Tuning an antibody Fv against a response regulator receiver domain

The starting design is an antibody Fv modelled across the helices, strands and loops of a response regulator receiver domain-containing protein from Flavobacteriaceae. Every structure and outcome here is computed, and none is measured.

Target sequence: MIHMKKMKIAIVDDNIVFRKLTKIAIEHSDSKDVEVLLFENGQEAFDYIKTYIEDKEQLPKVILLDLNMPVMDGWQFLEETLPINKSHSLNLVIYIVSSSNNDEDIERAKTLSDVKGYLVKPINITQINSLIAELQ

Starting design: VH: EVQLVESGGGLVQPGRSLRLSCTTSGFDFSDFFDSWFRQAPGKGLEWVGFIWNLFDGYTAEYAAFVKGRFTISRDDSRSIAYLQMTSLKPEDTAVYYCSRNDVLFVVPEYWGQGTLVTVSS VL: DILMTQTPLSLSVTPGQPASISCKSSQSERWQFIVPDPYWYLQKPGQSPQLLIYEESDLLSGVPERFSGSGSGTDFTLKIRRVEAEDVGVYYCMQKHGPKSTFGQGTKVEIK

Residues are numbered sequentially along each chain, not by an antibody scheme. Target Pro122 lies at the centre, surrounded by heavy-chain Phe33, Phe50, Trp52 and Val106 and light-chain Pro99. Heavy-chain Leu104 rests against target Leu21 and Ala25 and shares a backbone hydrogen bond with target Ile125. Light-chain Trp31 covers target Ala109, Lys110 and Val115 through Tyr118.

1. Swapping heavy-chain leucine 104 to tyrosine and light-chain proline 99 to leucine is predicted to diminish binding greatly. Leu104 had met the target's Leu21 helix and Pro99 its Pro122, but the mutant cannot be placed reliably. Either larger side chain may crowd its site. The starting design remains the current lead.

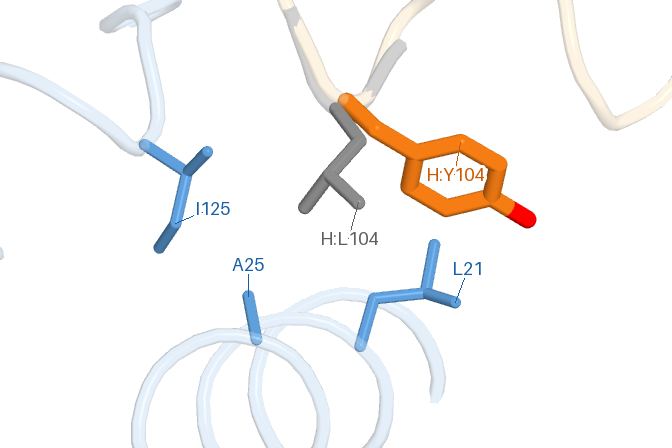
Heavy-chain leucine 104 to tyrosine, laid onto the earlier pose, with the old side chain gray, the new one orange and target Leu21, Ala25 and Ile125 blue. Only one of the repeated predictions is pictured each time, with dashes for its possible hydrogen bonds; only those that persist from model to model count as bonds in the text.

2. With heavy-chain phenylalanines 33 and 55 to glycine and light-chain proline 36 to methionine, predicted binding is sharply reduced. The original residues touched target Pro122, Val17 and Gln127, respectively, and no dependable pose remains. Lost aromatic packing is a plausible cause, though no single swap can be blamed.

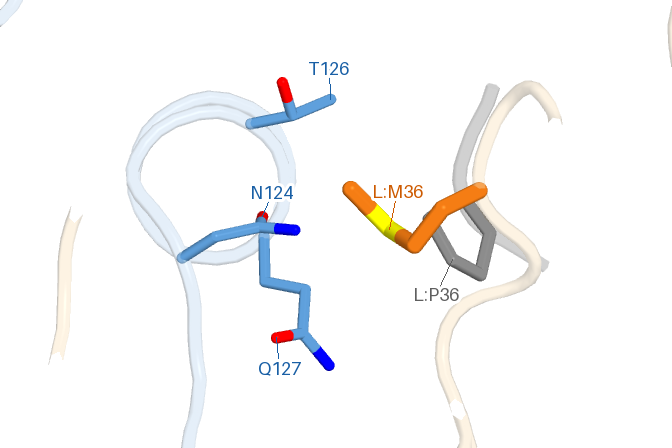
Light-chain proline 36 to methionine, with target Asn124, Thr126 and Gln127.

3. Changing heavy-chain tryptophan 52 to arginine, heavy-chain valine 106 to threonine and light-chain isoleucine 34 to lysine is predicted to boost binding. Where Trp52 lay against target Lys121 and Pro122, Arg52 meets target Ser99 and hydrogen-bonds to the Lys121 backbone. Thr106 gives up contact with target Pro122, and Lys34 only grazes the target. The pose shifts, losing hydrogen bonds to target Asn124 but gaining a salt bridge between heavy-chain Asp56 and target Lys121. The new polar contacts may outweigh the losses. All three swaps enter the current lead.

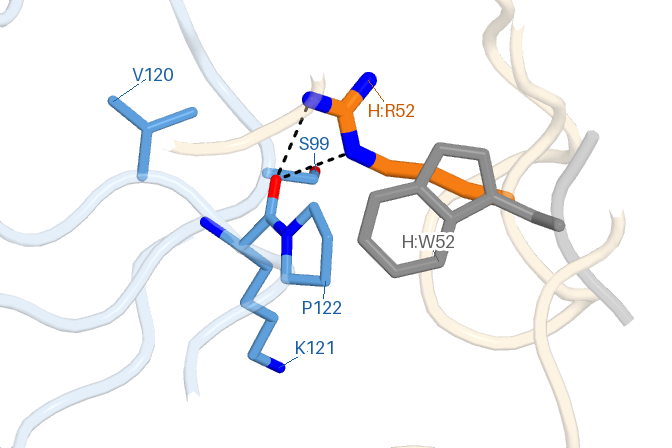
Heavy-chain tryptophan 52 to arginine, with target Ser99, Val120, Lys121 and Pro122.

4. The mutant with heavy-chain aspartate 56 to glycine and heavy-chain aspartate 102 to serine comes out far behind in the prediction. It has no trustworthy pose. Asp102 scarcely reached target Leu21, whereas Asp56 paired with target Lys121, so the missing salt bridge is the likelier cause.

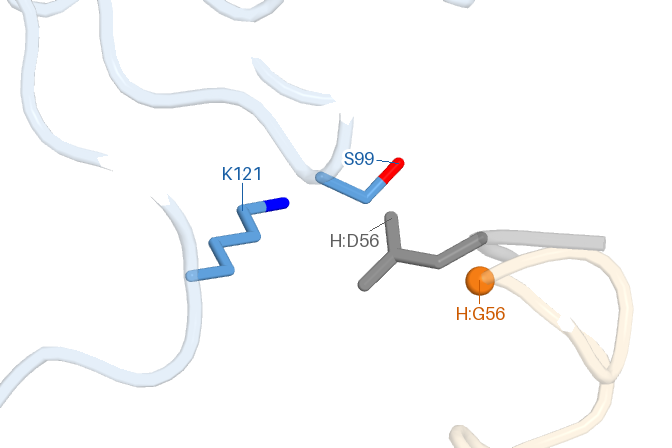
Heavy-chain aspartate 56 to glycine, laid onto the earlier pose, with target Ser99 and Lys121.

5. After heavy-chain phenylalanine 105 to aspartate and light-chain glycine 98 to arginine, predicted binding is essentially unchanged. Asp105 retains the ring's contact with target Pro122 but not with Asn124. Arg98, replacing a residue that hardly touched the target, hydrogen-bonds to target Asn101 and forms a salt bridge with target Asp103. Gain and loss may cancel, and neither swap is kept.

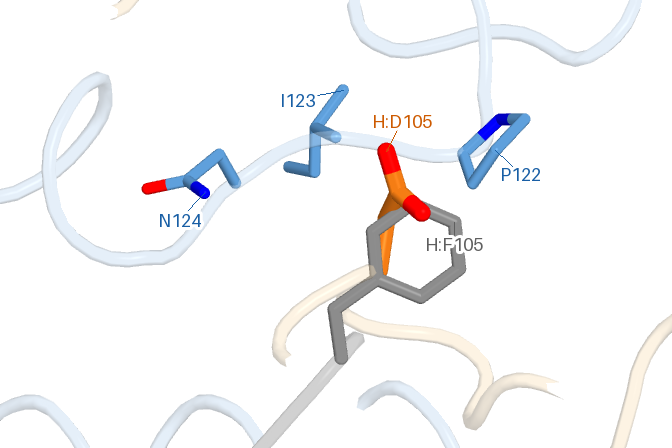
Heavy-chain phenylalanine 105 to aspartate, with target Pro122, Ile123 and Asn124.

6. For heavy-chain serine 30 to aspartate with light-chain phenylalanine 33 to leucine, the predicted effect is negative. Asp30 loses a faint contact with target Val17. Leu33 still meets target Leu119 but trades Tyr118 for Leu131. A flat ring may cover this target strand better, although the added charge could also matter.

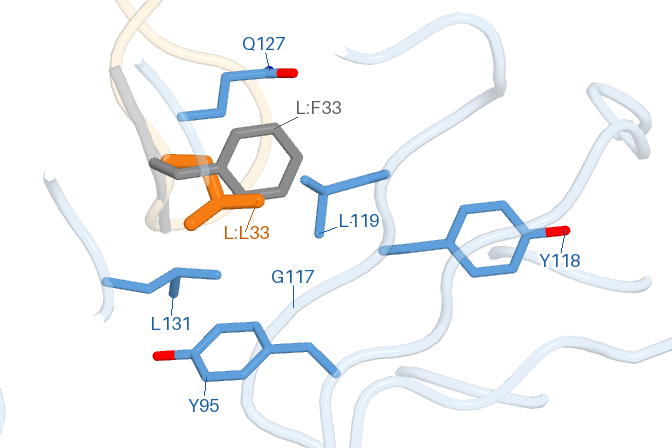
Light-chain phenylalanine 33 to leucine, with target residues including Tyr118, Leu119 and Leu131.

7. Combining heavy-chain phenylalanine 50 to tyrosine, heavy-chain aspartate 56 to lysine and light-chain glycine 98 to valine is predicted to be highly deleterious. No convincing pose emerges. Lys56 puts a positive charge where aspartate paired with target Lys121, which suggests repulsion. The other swaps add bulk near target Pro122 and may contribute.

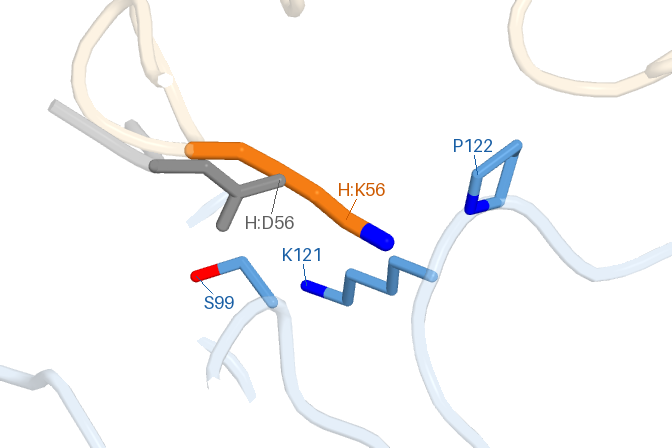
Heavy-chain aspartate 56 to lysine, laid onto the earlier pose, with target Ser99, Lys121 and Pro122.

8. The heavy-chain swaps valine 103 to isoleucine, leucine 104 to proline and phenylalanine 105 to tyrosine leave predicted binding greatly reduced. Leu104 had nestled among target Phe18, Leu21, Thr22 and Ile123. Pro104 reaches only target Val17 and Leu21, and the backbone bond to Ile125 disappears. Ile103 loses target Phe18, while Tyr105 picks it up and hydrogen-bonds to target Asn15. Proline, which lacks an amide hydrogen and constrains the loop, may prevent the backbone pairing.

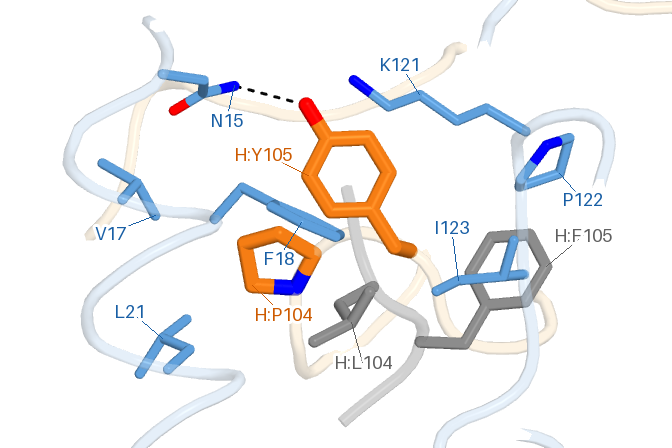
Heavy-chain leucine 104 to proline and phenylalanine 105 to tyrosine, with the old binder laid onto the new pose near target Asn15, Val17, Phe18, Leu21 and Pro122.

9. With heavy-chain phenylalanine 55 to glycine and light-chain aspartate 37 to leucine, predicted binding is improved. The ring had leaned on target Asp14 and Asn15, whereas Gly55 makes a backbone hydrogen bond to Asn15. Heavy-chain Glu61 also gains a hydrogen bond to target Asn101. Glycine may let the loop settle closer, and Leu37, which like the aspartate has no steady target contact, could act indirectly. Both swaps join the current lead, which suggests that Gly55 alone does not explain mutant 2.

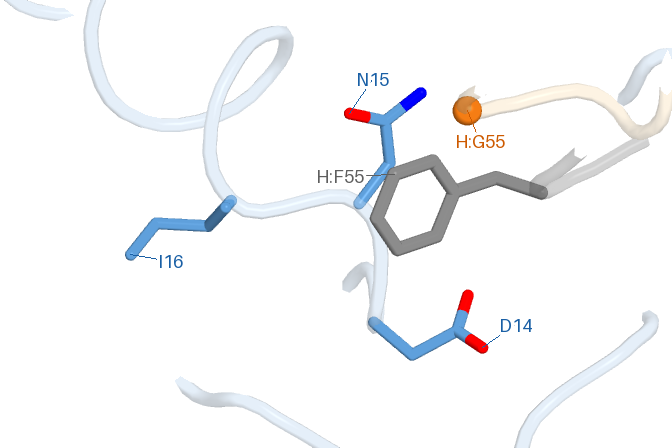
Heavy-chain phenylalanine 55 to glycine, with target Asp14, Asn15 and Ile16.

10. Swapping heavy-chain glycine 55 to histidine and light-chain glycine 98 to phenylalanine has a strongly negative predicted effect. His55 replaces the backbone bond to target Asn15 with a hydrogen bond to Asp14. Phe98 spreads over target Pro122 through Asn124 and Gln127, while heavy-chain Phe105 loses target Ile123. Added contact need not help, perhaps because a new ring disturbs its neighbours.

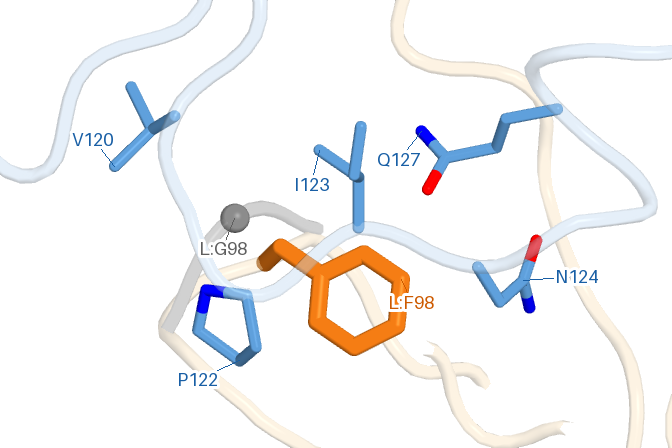
Light-chain glycine 98 to phenylalanine, with target Val120, Pro122, Ile123, Asn124 and Gln127.

11. Light-chain glutamine 32 to proline and light-chain glycine 98 to tyrosine are together predicted to diminish binding severely. Pro32 turns a glancing contact with target Gly117 into packing against Gly117 and Tyr118. Tyr98 lies on target Pro122 and Gln127, while light-chain Pro99 loses target Val120. The parallel with mutant 10 casts suspicion on an aromatic ring at light-chain position 98.

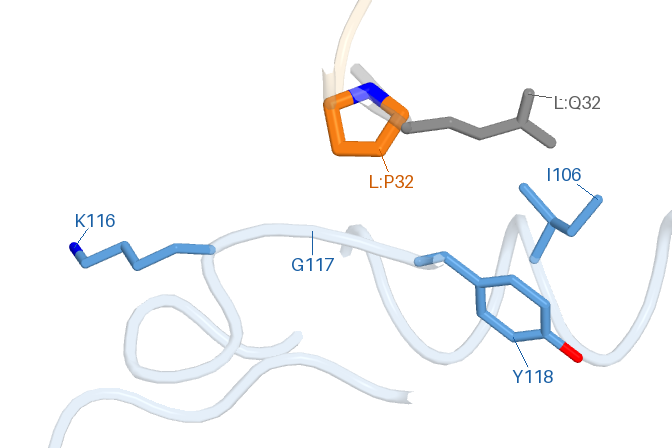
Light-chain glutamine 32 to proline, with target Ile106, Lys116, Gly117 and Tyr118.

12. The heavy-chain pair phenylalanine 33 to tyrosine and arginine 52 to threonine falls far behind in the prediction. Its placement is uncertain. Phe33 had rested on target Pro122, and Arg52 had hydrogen-bonded to the target backbone at Ser99 and Lys121. Threonine is probably too short to bridge those sites.

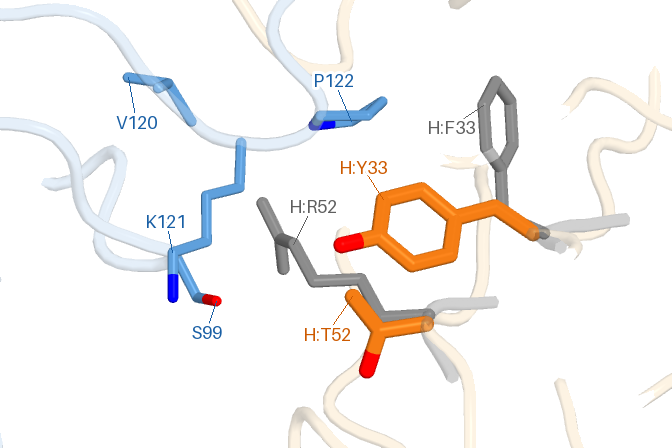
Heavy-chain arginine 52 to threonine and phenylalanine 33 to tyrosine, with target Ser99, Val120, Lys121 and Pro122.

13. Changing heavy-chain phenylalanine 105 to tyrosine and light-chain tryptophan 31 to isoleucine is predicted to be very deleterious. Trp31 had spanned target Ala109, Lys110, Gly117 and Tyr118, of which Ile31 keeps only Tyr118. A small branched side chain seems unable to replace the broad indole. Tyr105 loses target Ile123 and may share the blame.

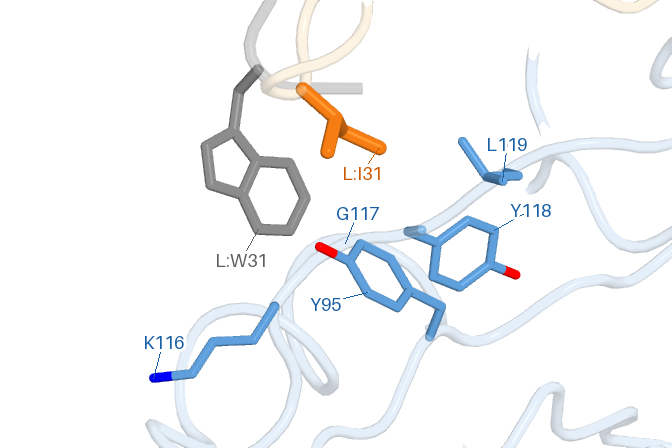
Light-chain tryptophan 31 to isoleucine, with the old binder laid onto the new pose near target Tyr95 and Lys116 through Leu119.

14. The light-chain pair glutamine 32 to proline and proline 99 to valine comes out ahead in the prediction. Gln32 had only brushed target Gly117, but Pro32 fits against target Tyr95, Gly117, Leu119 and Leu131, a largely nonpolar patch that plausibly suits its ring. Val99 keeps target Val120 and adds Asn101. Light-chain Arg30 and Tyr39 gain hydrogen bonds to target Asn101 and Asn124, respectively. Given mutant 11, any benefit from Pro32 appears to depend on its partners. Both swaps pass into the current lead.

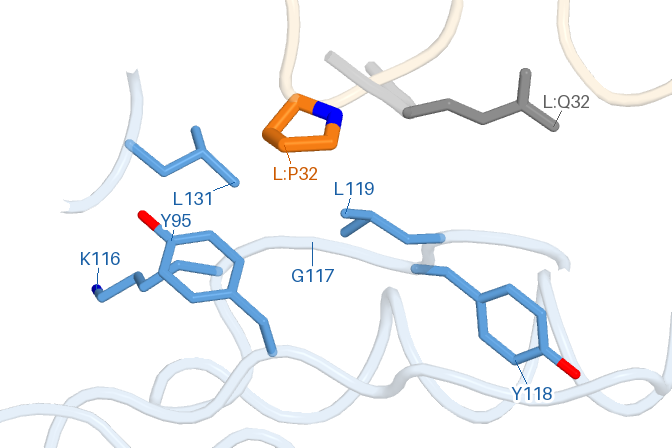
Light-chain glutamine 32 to proline, with the old binder laid onto the new pose near target Tyr95, Gly117, Leu119 and Leu131.

15. With heavy-chain valine 103 to phenylalanine and light-chain lysine 96 to glutamine, predicted binding is much reduced. No reliable pose is found. Val103 only skimmed target Leu21, Pro122 and Ile123, and Lys96 had no persistent target contact, so the contacts do not explain this result.

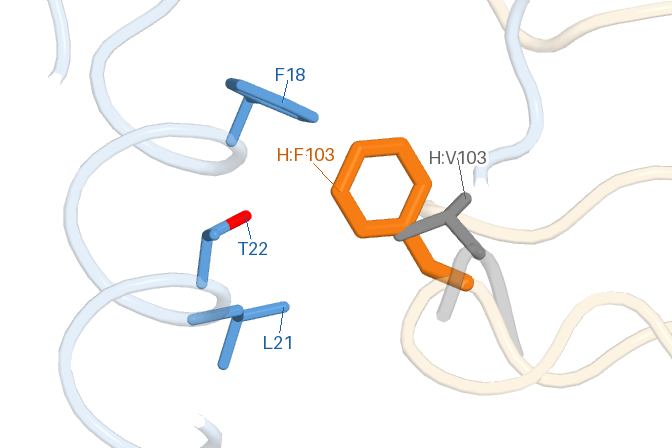
Heavy-chain valine 103 to phenylalanine, with target Phe18, Leu21 and Thr22.

16. Swapping heavy-chain phenylalanine 33 to tyrosine and light-chain leucine 60 to alanine is predicted to diminish binding. Tyr33 keeps target Pro122 and adds Lys121, while neither residue at position 60 steadily touches the target. Heavy-chain Phe105 loses target Ile123 and Asn124, and heavy-chain Asp56 approaches the like charge of target Asp13. These indirect changes may outweigh the added contact.

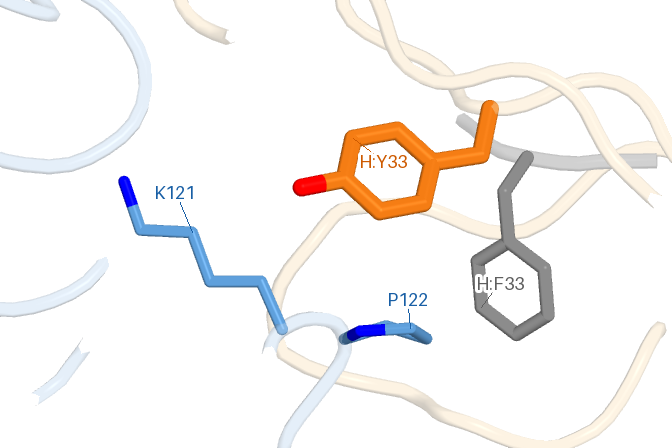
Heavy-chain phenylalanine 33 to tyrosine, with target Lys121 and Pro122.

The best design overall is mutant 14, which comes out far ahead of the start in the prediction and has a confidently modelled interface. It carries heavy-chain Arg52, Gly55 and Thr106 and light-chain Pro32, Lys34, Leu37 and Val99.

Final design: VH: EVQLVESGGGLVQPGRSLRLSCTTSGFDFSDFFDSWFRQAPGKGLEWVGFIRNLGDGYTAEYAAFVKGRFTISRDDSRSIAYLQMTSLKPEDTAVYYCSRNDVLFTVPEYWGQGTLVTVSS VL: DILMTQTPLSLSVTPGQPASISCKSSQSERWPFKVPLPYWYLQKPGQSPQLLIYEESDLLSGVPERFSGSGSGTDFTLKIRRVEAEDVGVYYCMQKHGVKSTFGQGTKVEIK

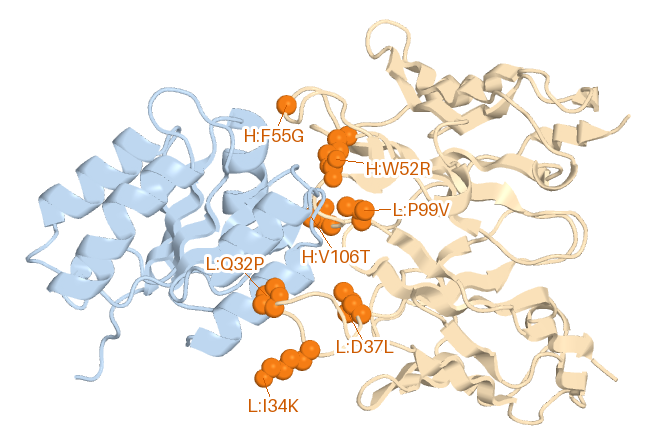
The whole final complex, with the target pale blue, the binder pale orange and side chains that differ from the start as orange spheres.

Against this target, the predictions favor a nonpolar centre edged with polar contacts, although the swaps come in groups and individual roles remain inferences. Heavy-chain Phe33, Phe50 and Phe105 enclose target Pro122, and heavy-chain Leu104 supplies both aliphatic packing against the Leu21 helix and a backbone bond to target Ile125. Around target Ser99 and Lys121, the preferred partners are a long hydrogen-bond donor and an acid, heavy-chain Arg52 and Asp56, with glycine nearby at position 55. Light-chain Trp31, Pro32 and Phe33 lay rings over the target surface around Gly117 through Leu119, and light-chain Val99 offers a compact nonpolar group to target Val120.

The predictions disfavor mutants that remove or reverse the charge at heavy-chain 56, put short side chains at heavy-chain 52 or light-chain 31, or replace heavy-chain Phe33 or Leu104. Aromatic rings at light-chain 98 also fare poorly, even though they touch more of the target.